A glutamate projects from one helix of the target, a GntR family transcriptional regulator from Actinomycetes, with a proline, a tyrosine and a phenylalanine forming a nonpolar patch beside it. Our binder is a nanobody modelled over this patch and the neighbouring loops. All structures here, and all verdicts on whether binding rises, falls or holds, are computed rather than measured.

Target sequence: MFSESSPIFQQLAAQIANDIVAGTYPEGTAVPSASEYAIFYQMNPATAGKAVNVLVEQGVLFKKRGVGMFVSEGARELLSAQRHAAFRALFVEPLVREAHVLGIETEELARMIAAETESQSQNQDPSQSQTPHRNPTIEKEALS

Starting nanobody: EVQLVESGGGLVQAGGSLRLSCVASGIIVSISSLAWYRQPPGNERDWVATIQPGGTSYADSVKGRFTVSRDNAKNTLYLQMNSLEPEDTATYYCWDQFRKIWGQGTLVTVSS

Folding the sequences together gives this model.
């Protein structure tokens, strides 16, 4: 599940953030506690606590005293903006660098991107039971 | 393998009550983080309630009228719905927060 390449608490924080961006944990809803994450992933409770606290300090999660941990209003927008700002460095630069190494010309790279975009848009009817979020496109089961 | 199966939906008059059940297999309900969502006709799924080992939480629209609970012996999650209103009409789904698994849903129709 978690790799050796970075601290486990950072990887868990990233997974929770991914779930929030994807809408798995909608804004204003409860998320699993640090204890529950520790049990589910069989990790040190202090590590899970540290991951959750990172997100609390960022304003992505907040505690309701005596009730639990919740996704903050605006958390998806905050996380999406951070990812958008980092997108070039994390994904585009490595992509272009590897294309250069392999001798893939810019025009061919653009065609590869377009083809991949087309391929992913042809993924079938989503099982649409994957993401419970406050603003998902609602997946309707077609009966015909 | 994990399955969630909802039941207990039906037609009820405004002001009435219904109890929904979500029977789980492949997980232990007493230690799981589970939720109820509902999807009104033509709308997105809305969060209703969550039950975790540490407690329960509810959407503002259902507080005081809905109660989530579990029966550990039957490995079942319940949603008790009281003082039902027409706007509570929806398909209700049980959902596992960690495994991201939905049940098939059970339809509740509240007539005015």
């Amino acid at each position: 599940m978690f790799s050796e390449s970075s601290p486990i608490f950072q990887q868990l924080a990233a997974q929770i953030a991914n779930d929030i961006v994807a809408g798995t944990y909608p804004e204003g809803t409860a998320v699993p506690s640090a204890s529950e994450y520790a049990i589910f992933y069989q990790m040190n409770p202090a590590t899970a606590g540290k991951a959750v606290n990172v997100l609390v300090e960022q304003g992505v999660l907040f505690k309701k005293r005596g009730v639990g941990m919740f996704v903050s209003e605006g958390a998806r927008e905050l996380l999406s903006a951070q990812r958008h700002a980092a997108f070039r460095a994390l994904f585009v630069e490595p992509l272009v660098r590897e294309a250069h190494v392999l001798g893939i010309e810019t025009e061919e790279l653009a065609r590869m991107i377009a083809a991949e975009t087309e391929s992913q848009s042809q993924n079938q009817d989503p099982s649409q039971s994957q993401t419970p979020h406050r603003n998902p496109t609602i997946e309707k089961e077609a009966l015909s | 393998e994990v399955q969630l199966v909802e039941s207990g939906g039906g037609l009820v008059q405004a002001g009435g009550s219904l109890r929904l059940s979500c029977v789980a297999s492949g997980i232990i309900v007493s230690i799981s983080s589970l939720a109820w969502y509902r999807q009104p006709p033509g709308n997105e799924r809305d969060w209703v309630a969550t039950i975790q080992p540490g407690g329960t939480s509810y959407a503002d629209s259902v507080k005081g009228r809905f109660t989530v609970s579990r029966d550990n012996a039957k490995n079942t999650l319940y949603l008790q719905m009281n003082s039902l209103e027409p706007e509570d009409t929806a398909t209700y789904y049980c959902w596992d927060q960690f495994r991201k698994i939905w049940g098939q849903g059970t339809l509740v129709t509240v007539s005015s």

Numbering is sequential along each chain and follows no antibody scheme. At the start, nanobody S33 in CDR1 and Q52 in CDR2 hydrogen-bond to the glutamate, E36, while CDR3 covers the nonpolar patch. Every replacement is made in the nanobody, and each mutant is compared with the parent sequence, the best design so far.

G55D, in CDR2, is predicted to impair binding. The glycine has no steady contact with the target, and the mutant cannot be placed reliably, so contacts do not explain the loss.

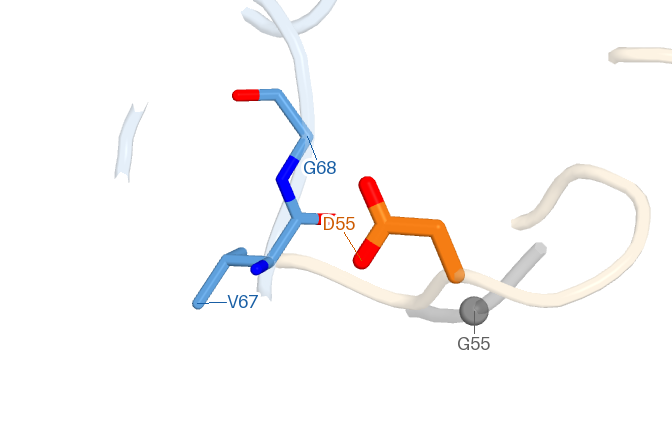
G55D is overlaid on the parent pose near target V67 and G68, with the old residue gray, the new one orange and the target blue. The close-ups each come from a single predicted structure, whose polar contacts are dashed; the text follows the consensus of the predictions, so the two can differ.

With P53I+T56I+F98L, predicted binding is weaker. In the parent sequence, P53 rests on target E36, T56 grazes target V67, and F98 covers target P32, E36, Y37 and F40. The new contacts are uncertain, and no single replacement can be blamed.

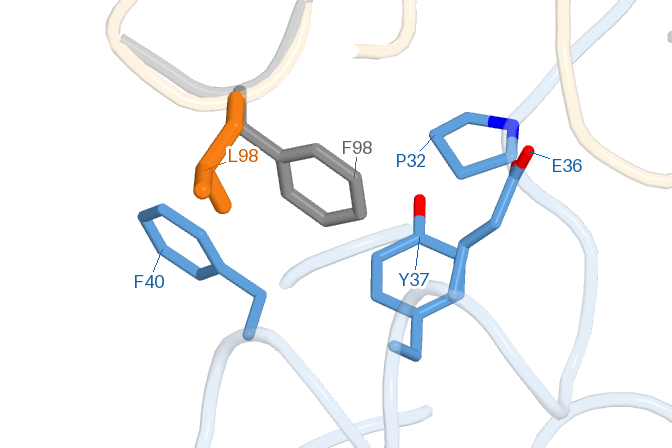
F98L is overlaid on the parent pose among target P32, E36, Y37 and F40.

Q52R weakens predicted binding. The glutamine hydrogen-bonds to target E36 and to the backbone of target V31. Arginine might seem a natural partner for glutamate, but no dependable pose emerges, suggesting that the amide's fit matters more than opposite charge.

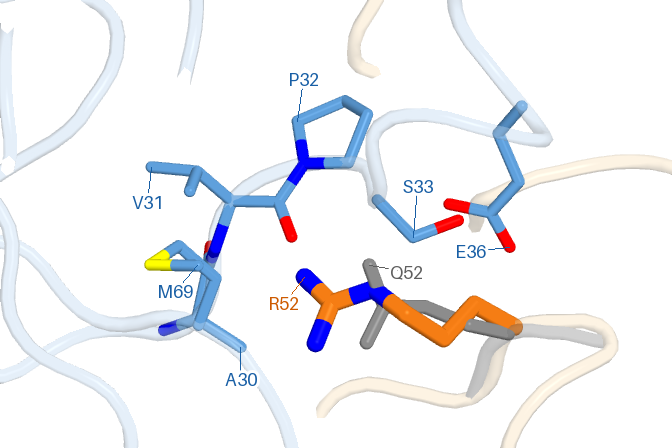
Q52R is overlaid on the parent pose beside target V31, P32 and E36.

R99D, in CDR3, is also expected to impair binding. The arginine only brushes target F40, and the aspartate's position is unresolved. Reversing the charge might be costly near an acidic site, but this faint contact explains little.

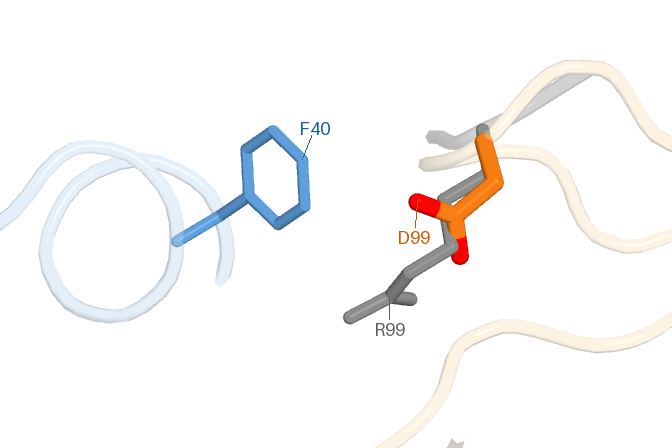
R99D is overlaid on the parent pose next to target F40.

For T56L+S57Y+Q97R, predicted binding falls. Nanobody S57 lies against target F70, while Q97 touches target P32 and hydrogen-bonds to the backbone of target A30. Larger side chains may crowd these spots, although the mutant's placement is too uncertain to tell.

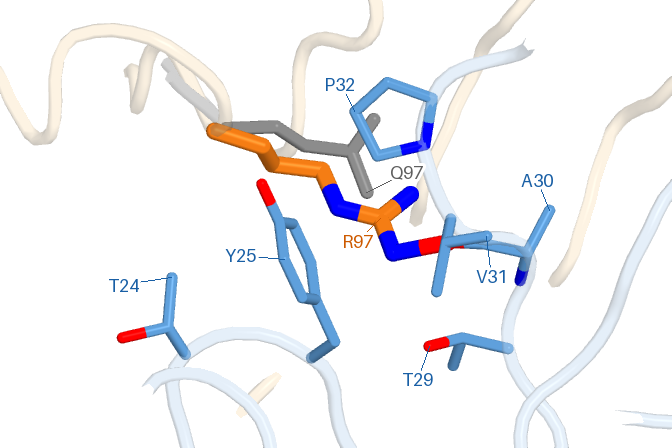
Q97R is shown with target Y25, A30, V31 and P32.

S33N+Q97E+F98L gives weaker predicted binding. It alters the hydrogen-bond partners of target E36 and A30 along with the residue covering the nonpolar patch, and yields no trustworthy pose. Glutamate lacks glutamine's donor group, which is one possible cause among several.

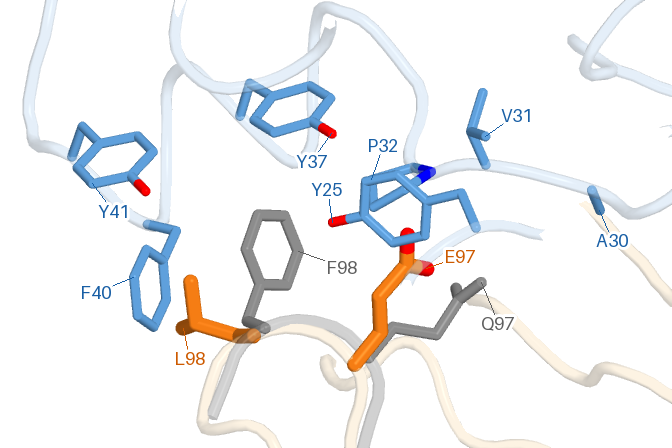
F98L and Q97E are overlaid on the parent pose near target A30, P32, Y37 and F40.

T56K+F98I+R99A is predicted to impair binding. Of the three original residues, only F98 makes substantial contact. Isoleucine branches close to the backbone and may fit the patch poorly, but the pose is unresolved and that replacement is not isolated.

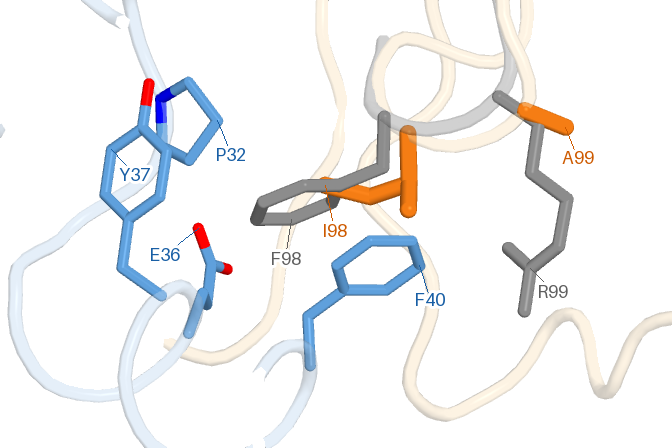
F98I and R99A are overlaid on the parent pose by target P32, E36, Y37 and F40.

K100R lowers predicted binding. This CDR3 lysine forms a salt bridge with target D19 and leans on target T24. Arginine keeps the charge yet gives no reliable pose, so length or shape probably matters too.

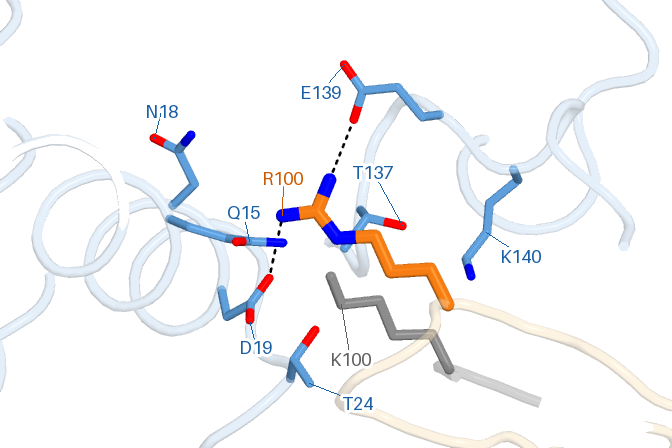
K100R is shown with target Q15, N18, D19 and T24.

With S33N+F98M+K100R, predicted binding is again weaker. The parent's contacts with target E36, the nonpolar patch and D19 are all at stake, and what replaces them is unclear. K100R, unfavorable alone, could be enough to explain the result.

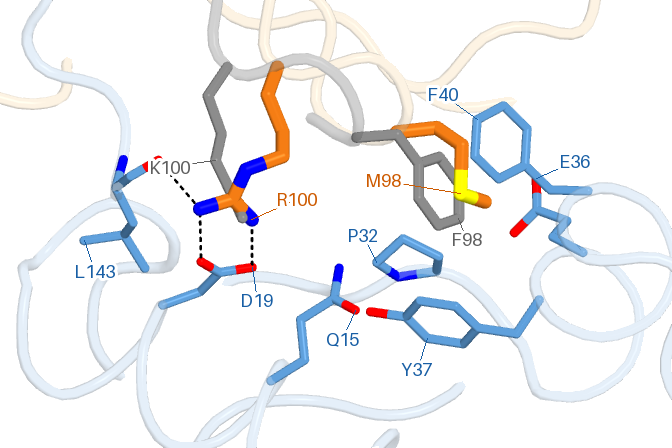
F98M and K100R are shown with target D19, P32, E36, Y37 and F40.

Q52M+Q97Y+F98L is expected to weaken binding. Both glutamines hydrogen-bond to the target backbone, at V31 and A30 respectively. Losing the two amides is a plausible cause, though there is no firm pose to check it against.

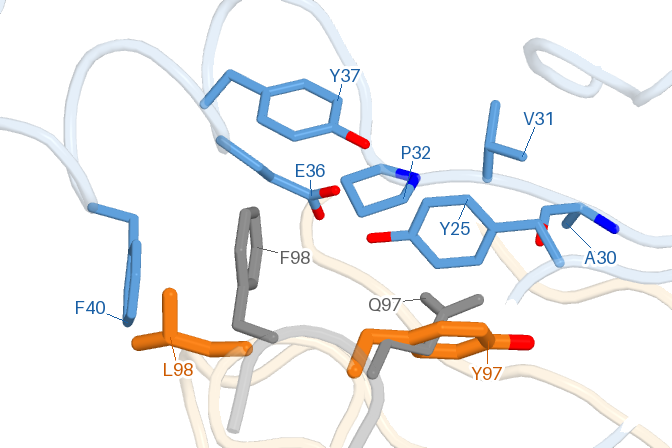
F98L and Q97Y are overlaid on the parent pose near target A30, V31, P32 and F40.

I31D is predicted to improve binding, and this mutant becomes the parent sequence. Neither residue at this CDR1 position touches the target steadily, so direct contact does not explain the gain. The pose shifts, however: nanobody R99 now lies against target F40, and Q52 keeps its bond to target V31 but not to E36.

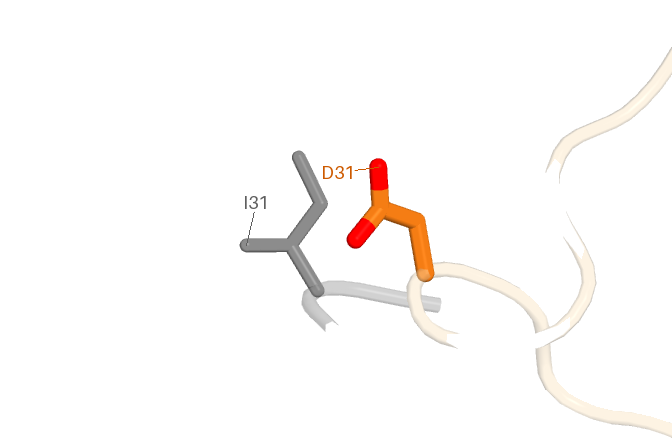
I31D is shown with no target residue close enough to draw.

Q52K makes predicted binding weaker. The glutamine's bond to the backbone of target V31 gives way to an uncertain arrangement. As with arginine, a long cation seems a poor substitute for the amide.

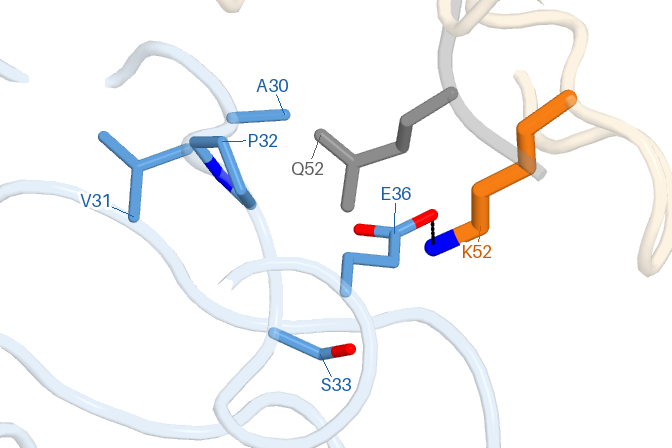
Q52K is shown with target V31, P32 and E36.

R99I is predicted to impair binding. Arginine can lay its long, flat-ended side chain against the ring of target F40. The shorter isoleucine may not reproduce this, though its placement is in doubt.

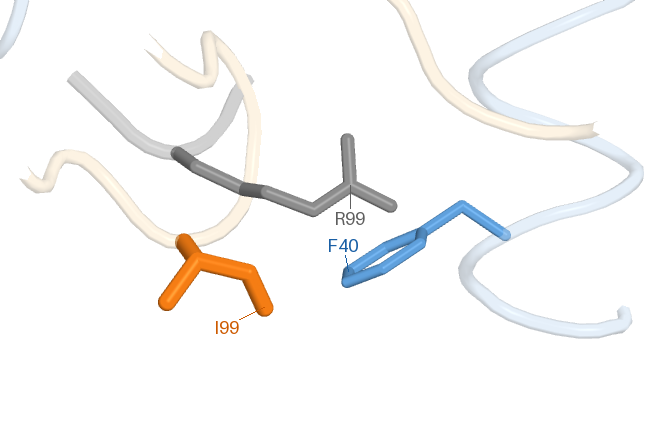
R99I is shown beside target F40.

With K100P, predicted binding is much weaker. Proline cannot replace the salt bridge to target D19, and its ring may distort the CDR3 backbone. The mutant settles into no convincing pose.

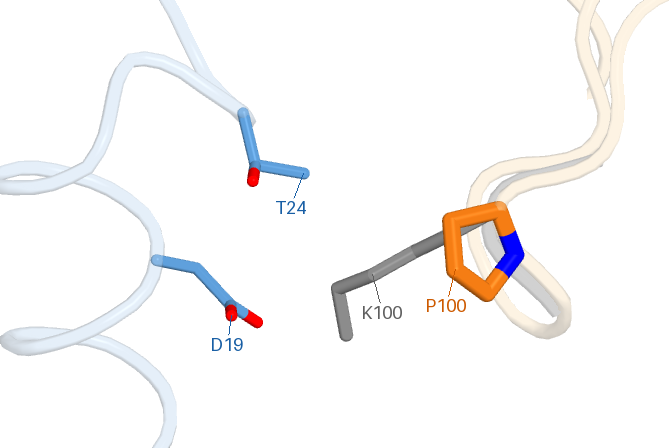
K100P is overlaid on the parent pose near target D19 and T24.

F98L makes predicted binding much stronger and joins I31D in the parent sequence. Leucine touches the same target residues as phenylalanine (P32, E36, Y37 and F40), while the pose shifts and nanobody T50 loses contact with target A30. The smaller side chain may let CDR3 seat better. Three unfavorable mutants also contained F98L, so either their other replacements masked its benefit or that benefit depends on D31.

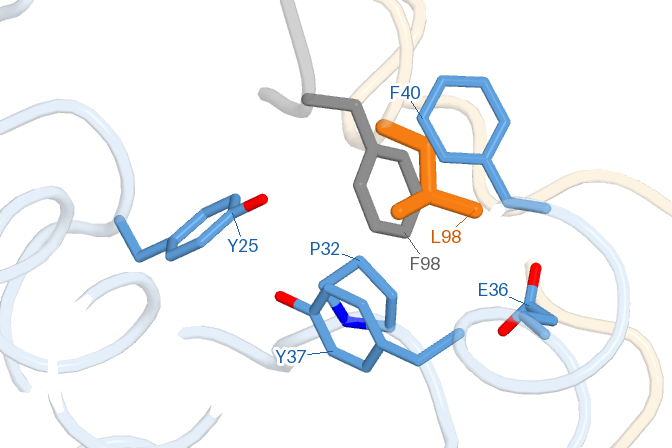
F98L is shown among target Y25, P32, E36, Y37 and F40.

L98Y is predicted to impair binding severely. Leucine's fit on the nonpolar patch is exchanged for an unresolved pose. Since both aromatic residues fare much worse than leucine in this background, a bulky ring seems ill suited here.

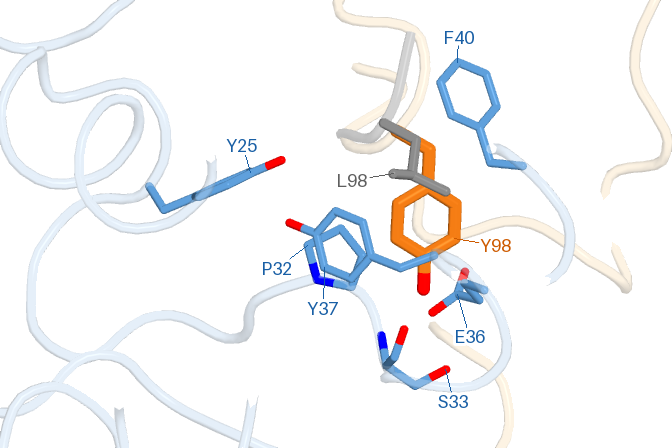
L98Y is overlaid on the parent pose among target P32, E36, Y37 and F40.

P53I+G54R+G55D strengthens predicted binding, and all three replacements enter the parent sequence. Previously this stretch of CDR2 only skimmed the target. Now I53 presses on target S35 and E36, and its backbone hydrogen-bonds to E36. D55 rests on target V67 and G68, while R54 just grazes target S35.

As the pose shifts, nanobody D31 reaches target I39, T50 regains target A30, and nanobody S33 trades its hydrogen bonds to E36 for packing. Removing a proline and two glycines may reshape the loop, which could explain why G55D is accommodated here despite its earlier result. The credit belongs to the group.

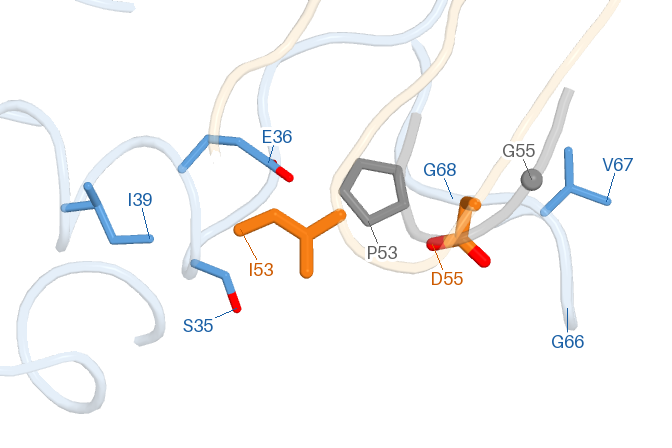
P53I and G55D are shown with target S35, E36, V67 and G68.

D55S weakens predicted binding and is not kept. Serine still touches target V67 and adds a hydrogen bond to its backbone, but loses contact with target G68. In this version of the loop, aspartate's broader contact may be worth more than the extra bond.

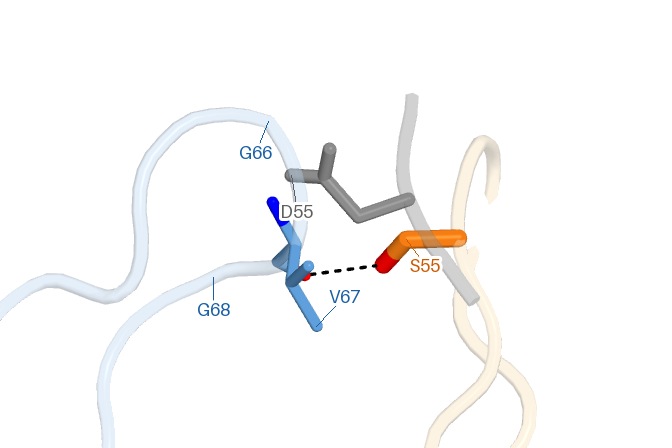
D55S is shown with target G66, V67 and G68.

The best design is I31D+P53I+G54R+G55D+F98L, with a confidently modelled interface and much stronger predicted binding than the starting nanobody.

Final sequence: EVQLVESGGGLVQAGGSLRLSCVASGIIVSDSSLAWYRQPPGNERDWVATIQIRDTSYADSVKGRFTVSRDNAKNTLYLQMNSLEPEDTATYYCWDQLRKIWGQGTLVTVSS

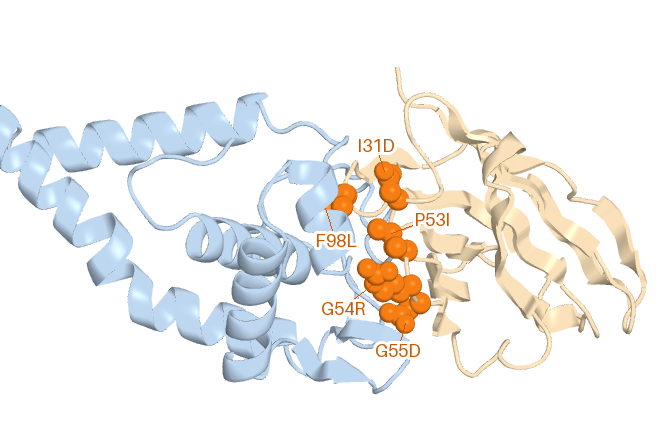
The final complex has the target in pale blue, the nanobody in pale orange and the changed side chains as orange spheres.

Against this target, the predictions favor a CDR3 with leucine at 98 on the patch formed by target P32, E36, Y37 and F40. Beside it they favor arginine at 99 against target F40 and lysine at 100 paired with target D19. Glutamines at nanobody positions 52 and 97 supply neutral amides to the backbone of target V31 and A30.

In CDR2, the predictions favor I53, R54 and D55 as a set, spanning the target's helix and the strand at V67 and G68. In CDR1, they prefer aspartate to isoleucine at 31. Nanobody Y37, W47, W95 and W102 add aromatic contacts with target loops, although their importance is untested.

The replacements to avoid, by these predictions, are a cation at 52, an aromatic ring at 98, aspartate or isoleucine at 99, and arginine or especially proline at 100. Position 55 depends on context: aspartate is unfavorable in the starting nanobody, yet preferred to serine in the remodelled loop.